Interviewer: The target is an archaeal DNA-binding protein: MERVRLLKTRALNAYERVLDALEAGDYDWAIFLLEQAFQLLIKYILALKLGYFPRVHSISRLLEEAEEVSNEFPDFLARYRNQIAVLEDAYIASRYYPRRYREEDVRDKLEIFKELLELVERHEE

The starting design is a nanobody: QVQLVETGGGLVQPGGSLRLSCTASGFISSYDQVTWYRQAPGKQRELVAVIRIKDGGTNYTDSVRGRFTISRDNTKNMVYLQMNSLKPEDTAVYYCNVDFDPSWGQGTQVTVSS

Folding the sequences together gives this model.
Amino acid sequence: MERVRLLKTRALNAYERVLDALEAGDYDWAIFLLEQAFQLLIKYILALKLGYFPRVHSISRLLEEAEEVSNEFPDFLARYRNQIAVLEDAYIASRYYPRRYREEDVRDKLEIFKELLELVERHEE
Amino acid sequence: QVQLVETGGGLVQPGGSLRLSCTASGFISSYDQVTWYRQAPGKQRELVAVIRIKDGGTNYTDSVRGRFTISRDNTKNMVYLQMNSLKPEDTAVYYCNVDFDPSWGQGTQVTVSS
Repeated sequence: MERVRLLKTRALNAYERVLDALEAGDYDWAIFLLEQAFQLLIKYILALKLGYFPRVHSISRLLEEAEEVSNEFPDFLARYRNQIAVLEDAYIASRYYPRRYREEDVRDKLEIFKELLELVERHEE
Repeated sequence: QVQLVETGGGLVQPGGSLRLSCTASGFISSYDQVTWYRQAPGKQRELVAVIRIKDGGTNYTDSVRGRFTISRDNTKNMVYLQMNSLKPEDTAVYYCNVDFDPSWGQGTQVTVSS
């Protein structure tokens, strides 16, 4: 249980690093970190409720797997598919295309992360 | 609790190079990512570089891009930060971290002095 809880702590730590990067004007870095925060948070609820998570680097795949926890997770994916696609692309693109993103891109995805956090917290019981 | 050990810091002139090393308890291959942070006196700890262990993907903050290279050697169970073209503003205690874990090592001091 403590090992599973650590996934949430790590997700929130990554989120704090996104805020730091945003304040510094490092928006490509912020998007890269935010993608990782999403992955950790979904892995947390999968580990908590199912006892495992798939070994993939796709937010979409993780959210689809989380259907076993609740249909709200694939519904979340459907609602934010375009924004999630941007995050997933940034995982690859930020290695090759610096200065691609703007402040508004980061802030948009931060709000979506907060919605995911609320969704995850509703399912922690 | 993760135990982290950083080595390789030192005193160097501007334009010089250093290579930092990081070990973590257990196998590096068991983590998703390794990050380097730095903390200058009176400042917050800031991210510098990240490497994803499974696929080797890397990223850097703008202030170090092109000068620093993060790499791994799974055979030696090590992660490195090669720092080239060092500047006085790179002076800091450097820390590694795994998977955004809340645990920290003692860090290694890098001093770039003209």

How does it sit?

Designer: Mostly against helices. Numbering each chain sequentially, the binder's CDR3 loop sets Phe100 among target Ala14, Leu33 and Leu40, while Asp99 and Asp101 form salt bridges with target Arg10. In CDR2, Val50 lies against target Trp29 and Phe32, and Arg52 against target Phe32 and Tyr91. Every structure and outcome here is computed, not measured.

Interviewer: With that as the parent, what does Asp55Ile + Val98Thr + Pro102Val do?

Designer: Predicted affinity is lower, and no reliable pose emerges. Of these residues, only Pro102 has substantial contacts in the parent, with target Leu6 and Thr9, but its role isn't isolated.

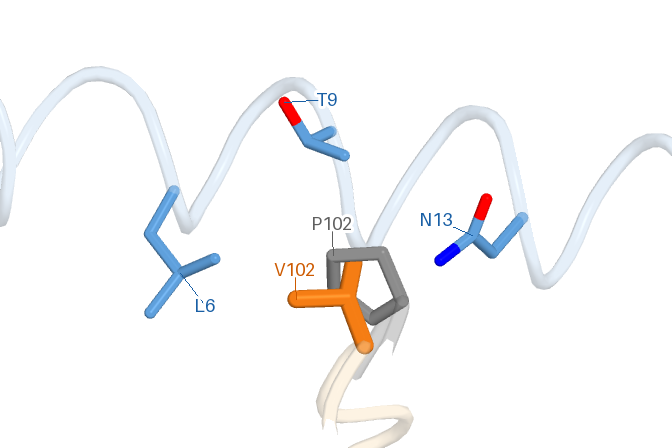
Pro102Val, with the old side chain gray, the new orange, and target Leu6, Thr9 and Asn13 blue. These views use one predicted model apiece and draw its polar contacts as dashes; the discussion ignores those that don't recur across predictions.

Interviewer: And Gly57Lys?

Designer: It is predicted to be harmless. Lysine reaches target Tyr91 while binder Arg52 leaves target Phe32, perhaps an even trade. The parent stays.

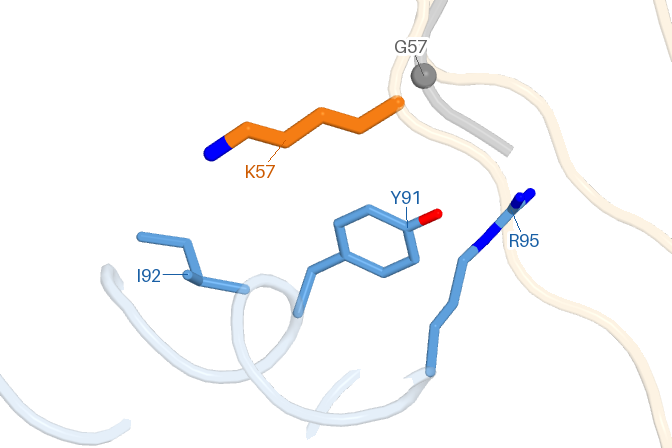
Gly57Lys beside target Tyr91, Ile92 and Arg95.

Interviewer: What about Gln33Tyr + Phe100Gln + Pro102His?

Designer: The calculation strongly disfavors this candidate and cannot place it with confidence. Polar glutamine probably suits Phe100's largely hydrophobic site poorly, though replacing Gln33, which hydrogen-bonds to target Gln36, or Pro102 could also matter.

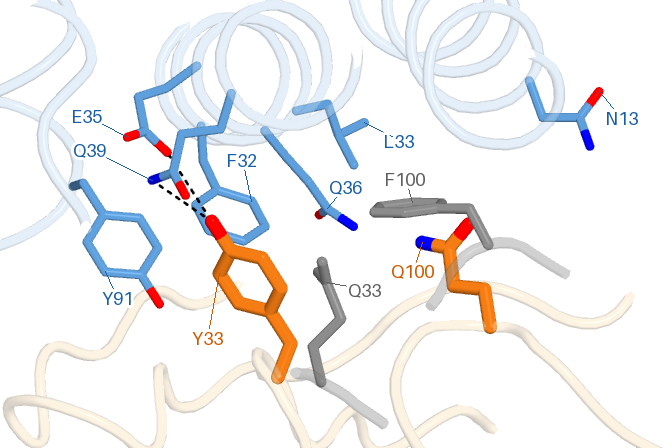
Phe100Gln and Gln33Tyr near target Phe32, Leu33 and Gln36.

Interviewer: How does Lys54Arg fare?

Designer: Predicted affinity is about the same, so lysine stays. Arginine touches target His57 and hydrogen-bonds to the backbone of target Arg55, but remains a positive charge beside another, which may limit any benefit.

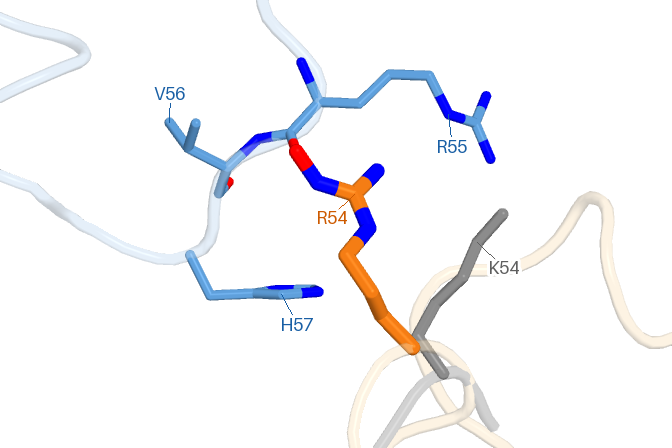
Lys54Arg with target Arg55, Val56 and His57.

Interviewer: And Arg52Asn + Asp55Tyr + Asp101Asn?

Designer: This is predicted to destabilize the complex greatly, leaving the pose uncertain. Short asparagine may miss Arg52's aromatic partners, and neutralizing Asp101 removes a salt bridge to target Arg10.

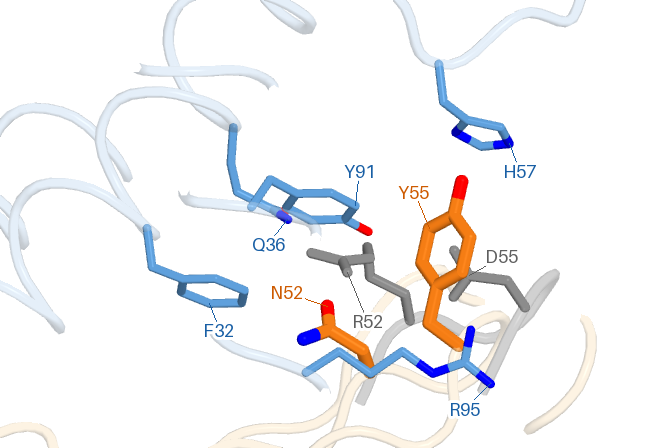
Arg52Asn and Asp55Tyr near target Phe32, Tyr91 and Arg95.

Interviewer: What happens with Asp99Leu + Phe100Trp?

Designer: Predicted affinity is far lower, with no dependable pose. Leucine cannot keep Asp99's salt bridge to target Arg10, and tryptophan may be too bulky beside target Ala14 and Leu33. Either could be responsible.

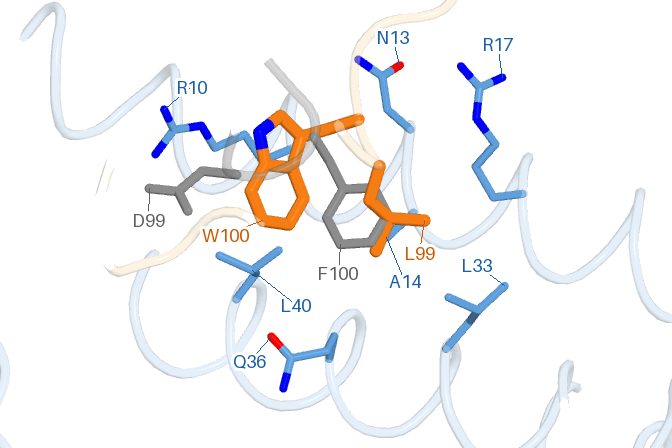
Phe100Trp and Asp99Leu among target Arg10, Ala14 and Leu33.

Interviewer: And Val50Trp + Asn59Phe + Phe100Glu?

Designer: It is predicted to be very harmful, and the binder's placement is unresolved. Glutamate would bring charge against target Leu33 and Leu40, plausibly a costly burial. The new rings might also crowd target Trp29 and Phe32, and phenylalanine cannot reproduce Asn59's hydrogen bond to target Ser94.

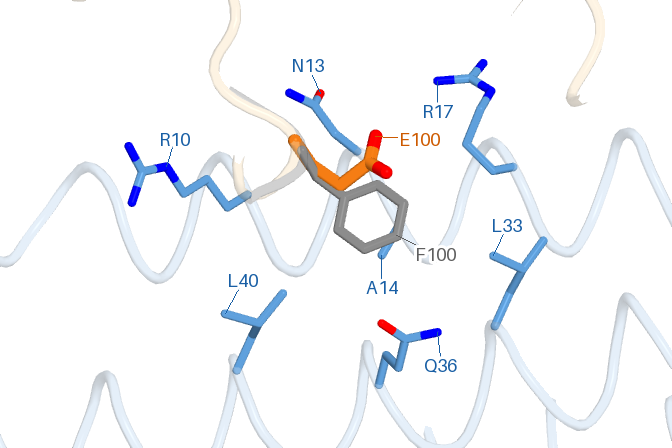
Phe100Glu laid onto the parent's pose, near target Ala14, Leu33 and Leu40.

Interviewer: What of Asp32Gln + Asp101Trp?

Designer: The pair is expected to reduce affinity and yields no trustworthy pose. Both replacements remove salt bridges, to target Lys43 and Arg10 respectively, suggesting that this basic surface favors acidic partners.

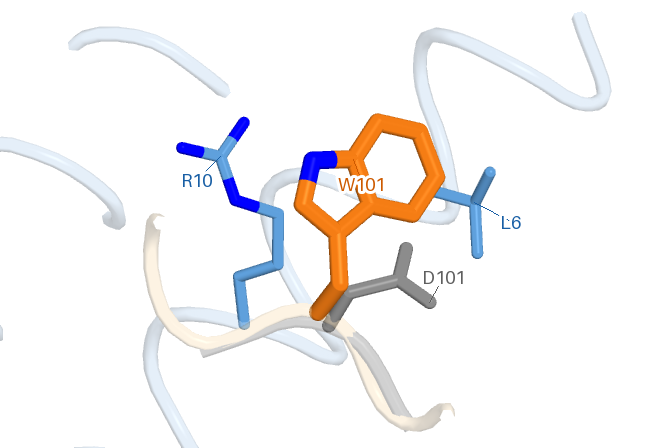
Asp101Trp beside target Leu6 and Arg10.

Interviewer: And Asp55Ser?

Designer: The calculation is indifferent, so aspartate stays. Both residues merely graze target Tyr91, and serine also brushes target Arg95, so little seems at stake in this parent.

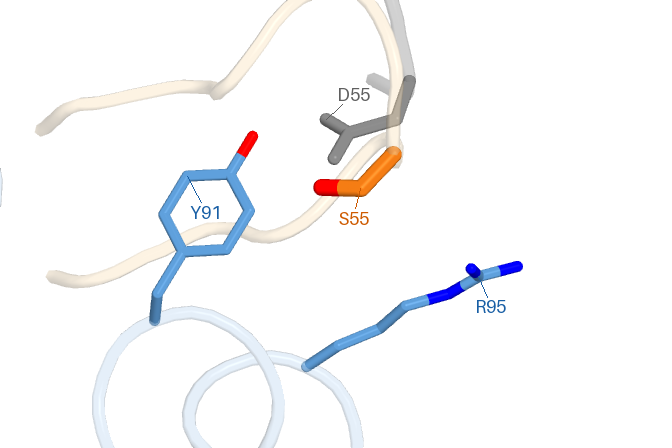
Asp55Ser near target Tyr91 and Arg95.

Interviewer: What happens with Val50Tyr + Phe100Met?

Designer: Predicted affinity is higher, and this candidate becomes the parent. Tyrosine keeps valine's partners, target Trp29 and Phe32, perhaps covering them better with its ring. Flexible, hydrophobic methionine retains target Ala14, Leu33 and Leu40 but lets go of target Arg10 and Gln36. Elsewhere, binder Gln44 and Thr61 gain hydrogen bonds to target Glu23 and Trp29, while binder Asp62 loses a salt bridge to target Arg99. Neither replacement can take sole credit.

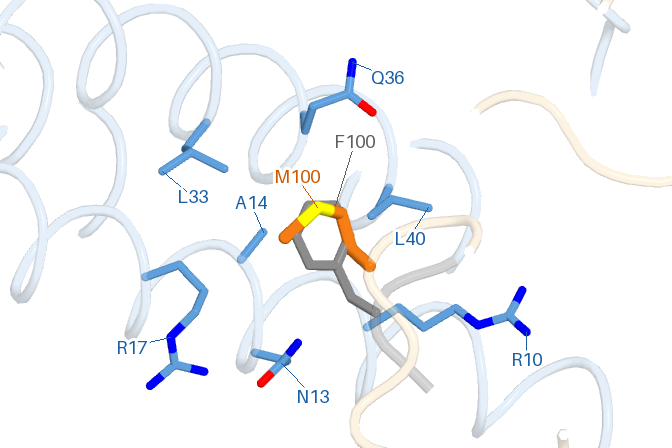
Phe100Met among target Ala14, Arg17, Leu33 and Leu40.

Interviewer: And Tyr50Phe + Asp99Gly + Asp101Gly?

Designer: It is heavily disfavored by the calculation, with no convincing pose. Phenylalanine drops only a hydroxyl, so the glycines are likelier causes: they remove both acids beside target Arg10 and may loosen CDR3.

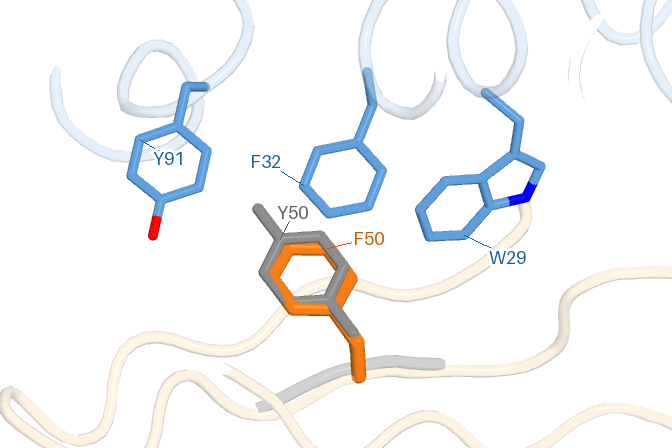
Tyr50Phe laid onto the parent's pose, beside target Trp29, Phe32 and Tyr91.

Interviewer: How does Lys54Gly fare?

Designer: It is predicted to be helpful and is carried forward. Neither residue contacts the target steadily here, but binder Asp32 gains a hydrogen bond to target His57, and binder Arg52 settles against that same histidine. Binder Asp62 loses a salt bridge to target Arg100. The effect looks indirect, perhaps because glycine lets CDR2 adjust.

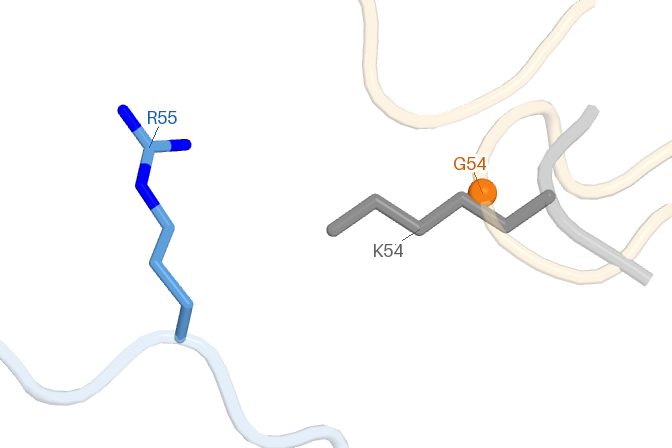
Lys54Gly near target Arg55.

Interviewer: What about Arg52Phe?

Designer: Predicted affinity is much lower, and the pose becomes unreliable. Arginine lies against target His57 and Tyr91 and hydrogen-bonds to the histidine. Phenylalanine's ring cannot supply that bond, which may matter in this parent.

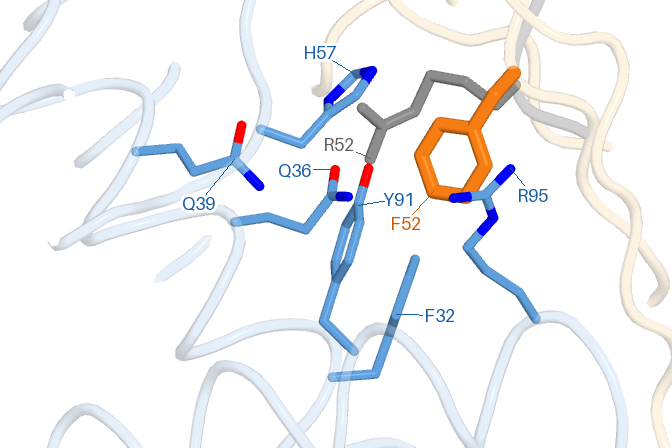
Arg52Phe among target Phe32, His57 and Tyr91.

Interviewer: And Asp101Asn?

Designer: It is predicted to destabilize the complex. Asparagine loses both the packing and the salt bridge with target Arg10, and only skims target Asn13. Since the side chains are similar in size, charge is the likely difference.

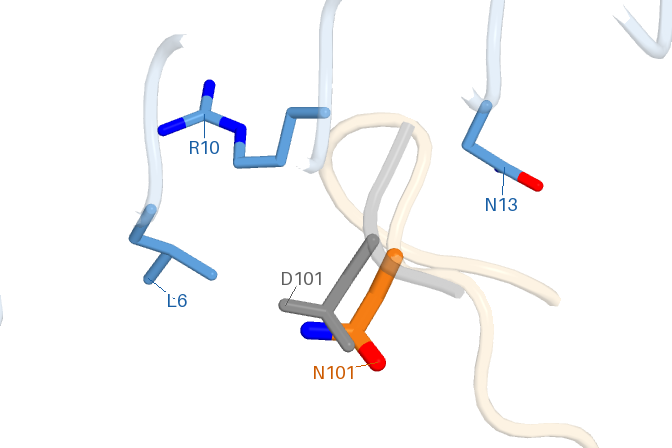
Asp101Asn with target Leu6, Arg10 and Asn13.

Interviewer: What of Gln33Leu + Arg52Phe + Met100Phe?

Designer: This candidate is expected to enhance affinity and becomes the parent. Phe52 rests against target Phe32, Gln36 and Tyr91, while the hydrogen bonds to target His57 disappear. Leu33 gives up glutamine's hydrogen bond to target Gln36 and makes only glancing contact. The restored Phe100 regains target Arg10 and Gln36 but lacks methionine's contacts with target Arg17 and Leu40.

Arg52Phe alone is strongly disfavored, so context matters. Perhaps the accompanying replacements create a less polar setting that suits the ring, though their contributions cannot be separated.

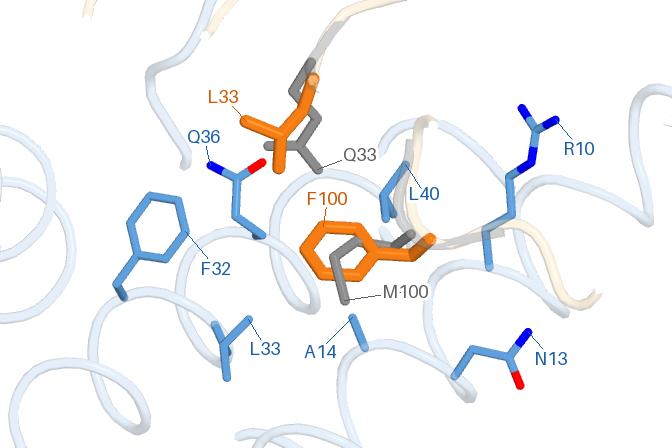
Met100Phe and Gln33Leu near target Arg10, Phe32, Leu33 and Gln36.

Interviewer: And Tyr50Arg + Asp99Glu + Asp101Thr?

Designer: Predicted affinity falls sharply, and no credible pose remains. Arginine puts charge where tyrosine meets target Trp29 and Phe32. Beside target Arg10, threonine removes one acid and glutamate lengthens the other. Any of these might contribute.

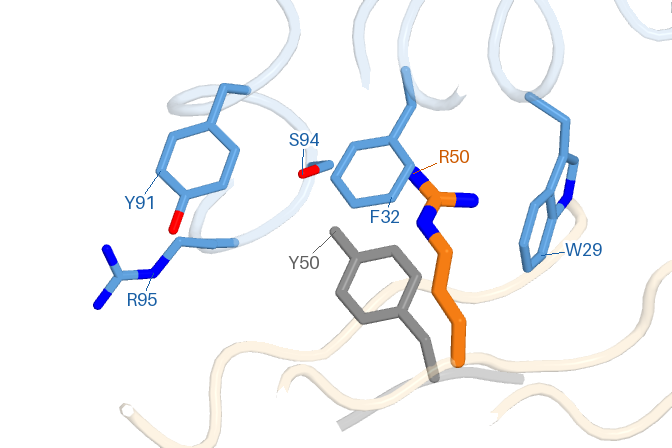
Tyr50Arg beside target Trp29, Phe32 and Tyr91.

Interviewer: Which design comes out best?

Designer: The one carrying Gln33Leu + Val50Tyr + Arg52Phe + Lys54Gly. Its predicted affinity is far higher than the starting design's, and its interface is modelled with confidence.

Its sequence is: QVQLVETGGGLVQPGGSLRLSCTASGFISSYDLVTWYRQAPGKQRELVAYIFIGDGGTNYTDSVRGRFTISRDNTKNMVYLQMNSLKPEDTAVYYCNVDFDPSWGQGTQVTVSS

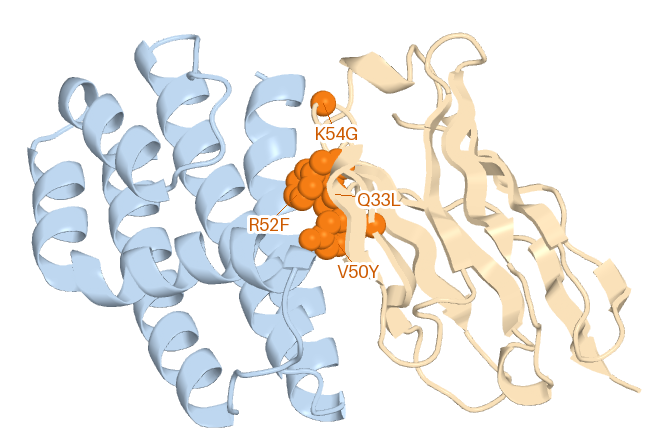
The final complex, with the target pale blue, the binder pale orange and side chains differing from the start as orange spheres.

Interviewer: What does this target want from a binder?

Designer: The predictions favor aspartates at binder positions 99 and 101 around target Arg10, with the clearest evidence for 101. Between them, they favor phenylalanine or methionine at 100, against target Ala14 and Leu33.

Over target Trp29, Phe32 and Tyr91, they favor binder Tyr50 and Phe52, the latter only when introduced with Leu33 and Phe100. Binder Leu47, Asn59 and Thr61 add packing around target Trp29, and glycine is preferred at binder position 54.

The changes to avoid are stripping CDR3's acids and introducing Phe52 alone. Candidates with a polar residue or tryptophan at 100, or arginine or tryptophan at 50, are also disfavored, although those warnings come only from combined replacements.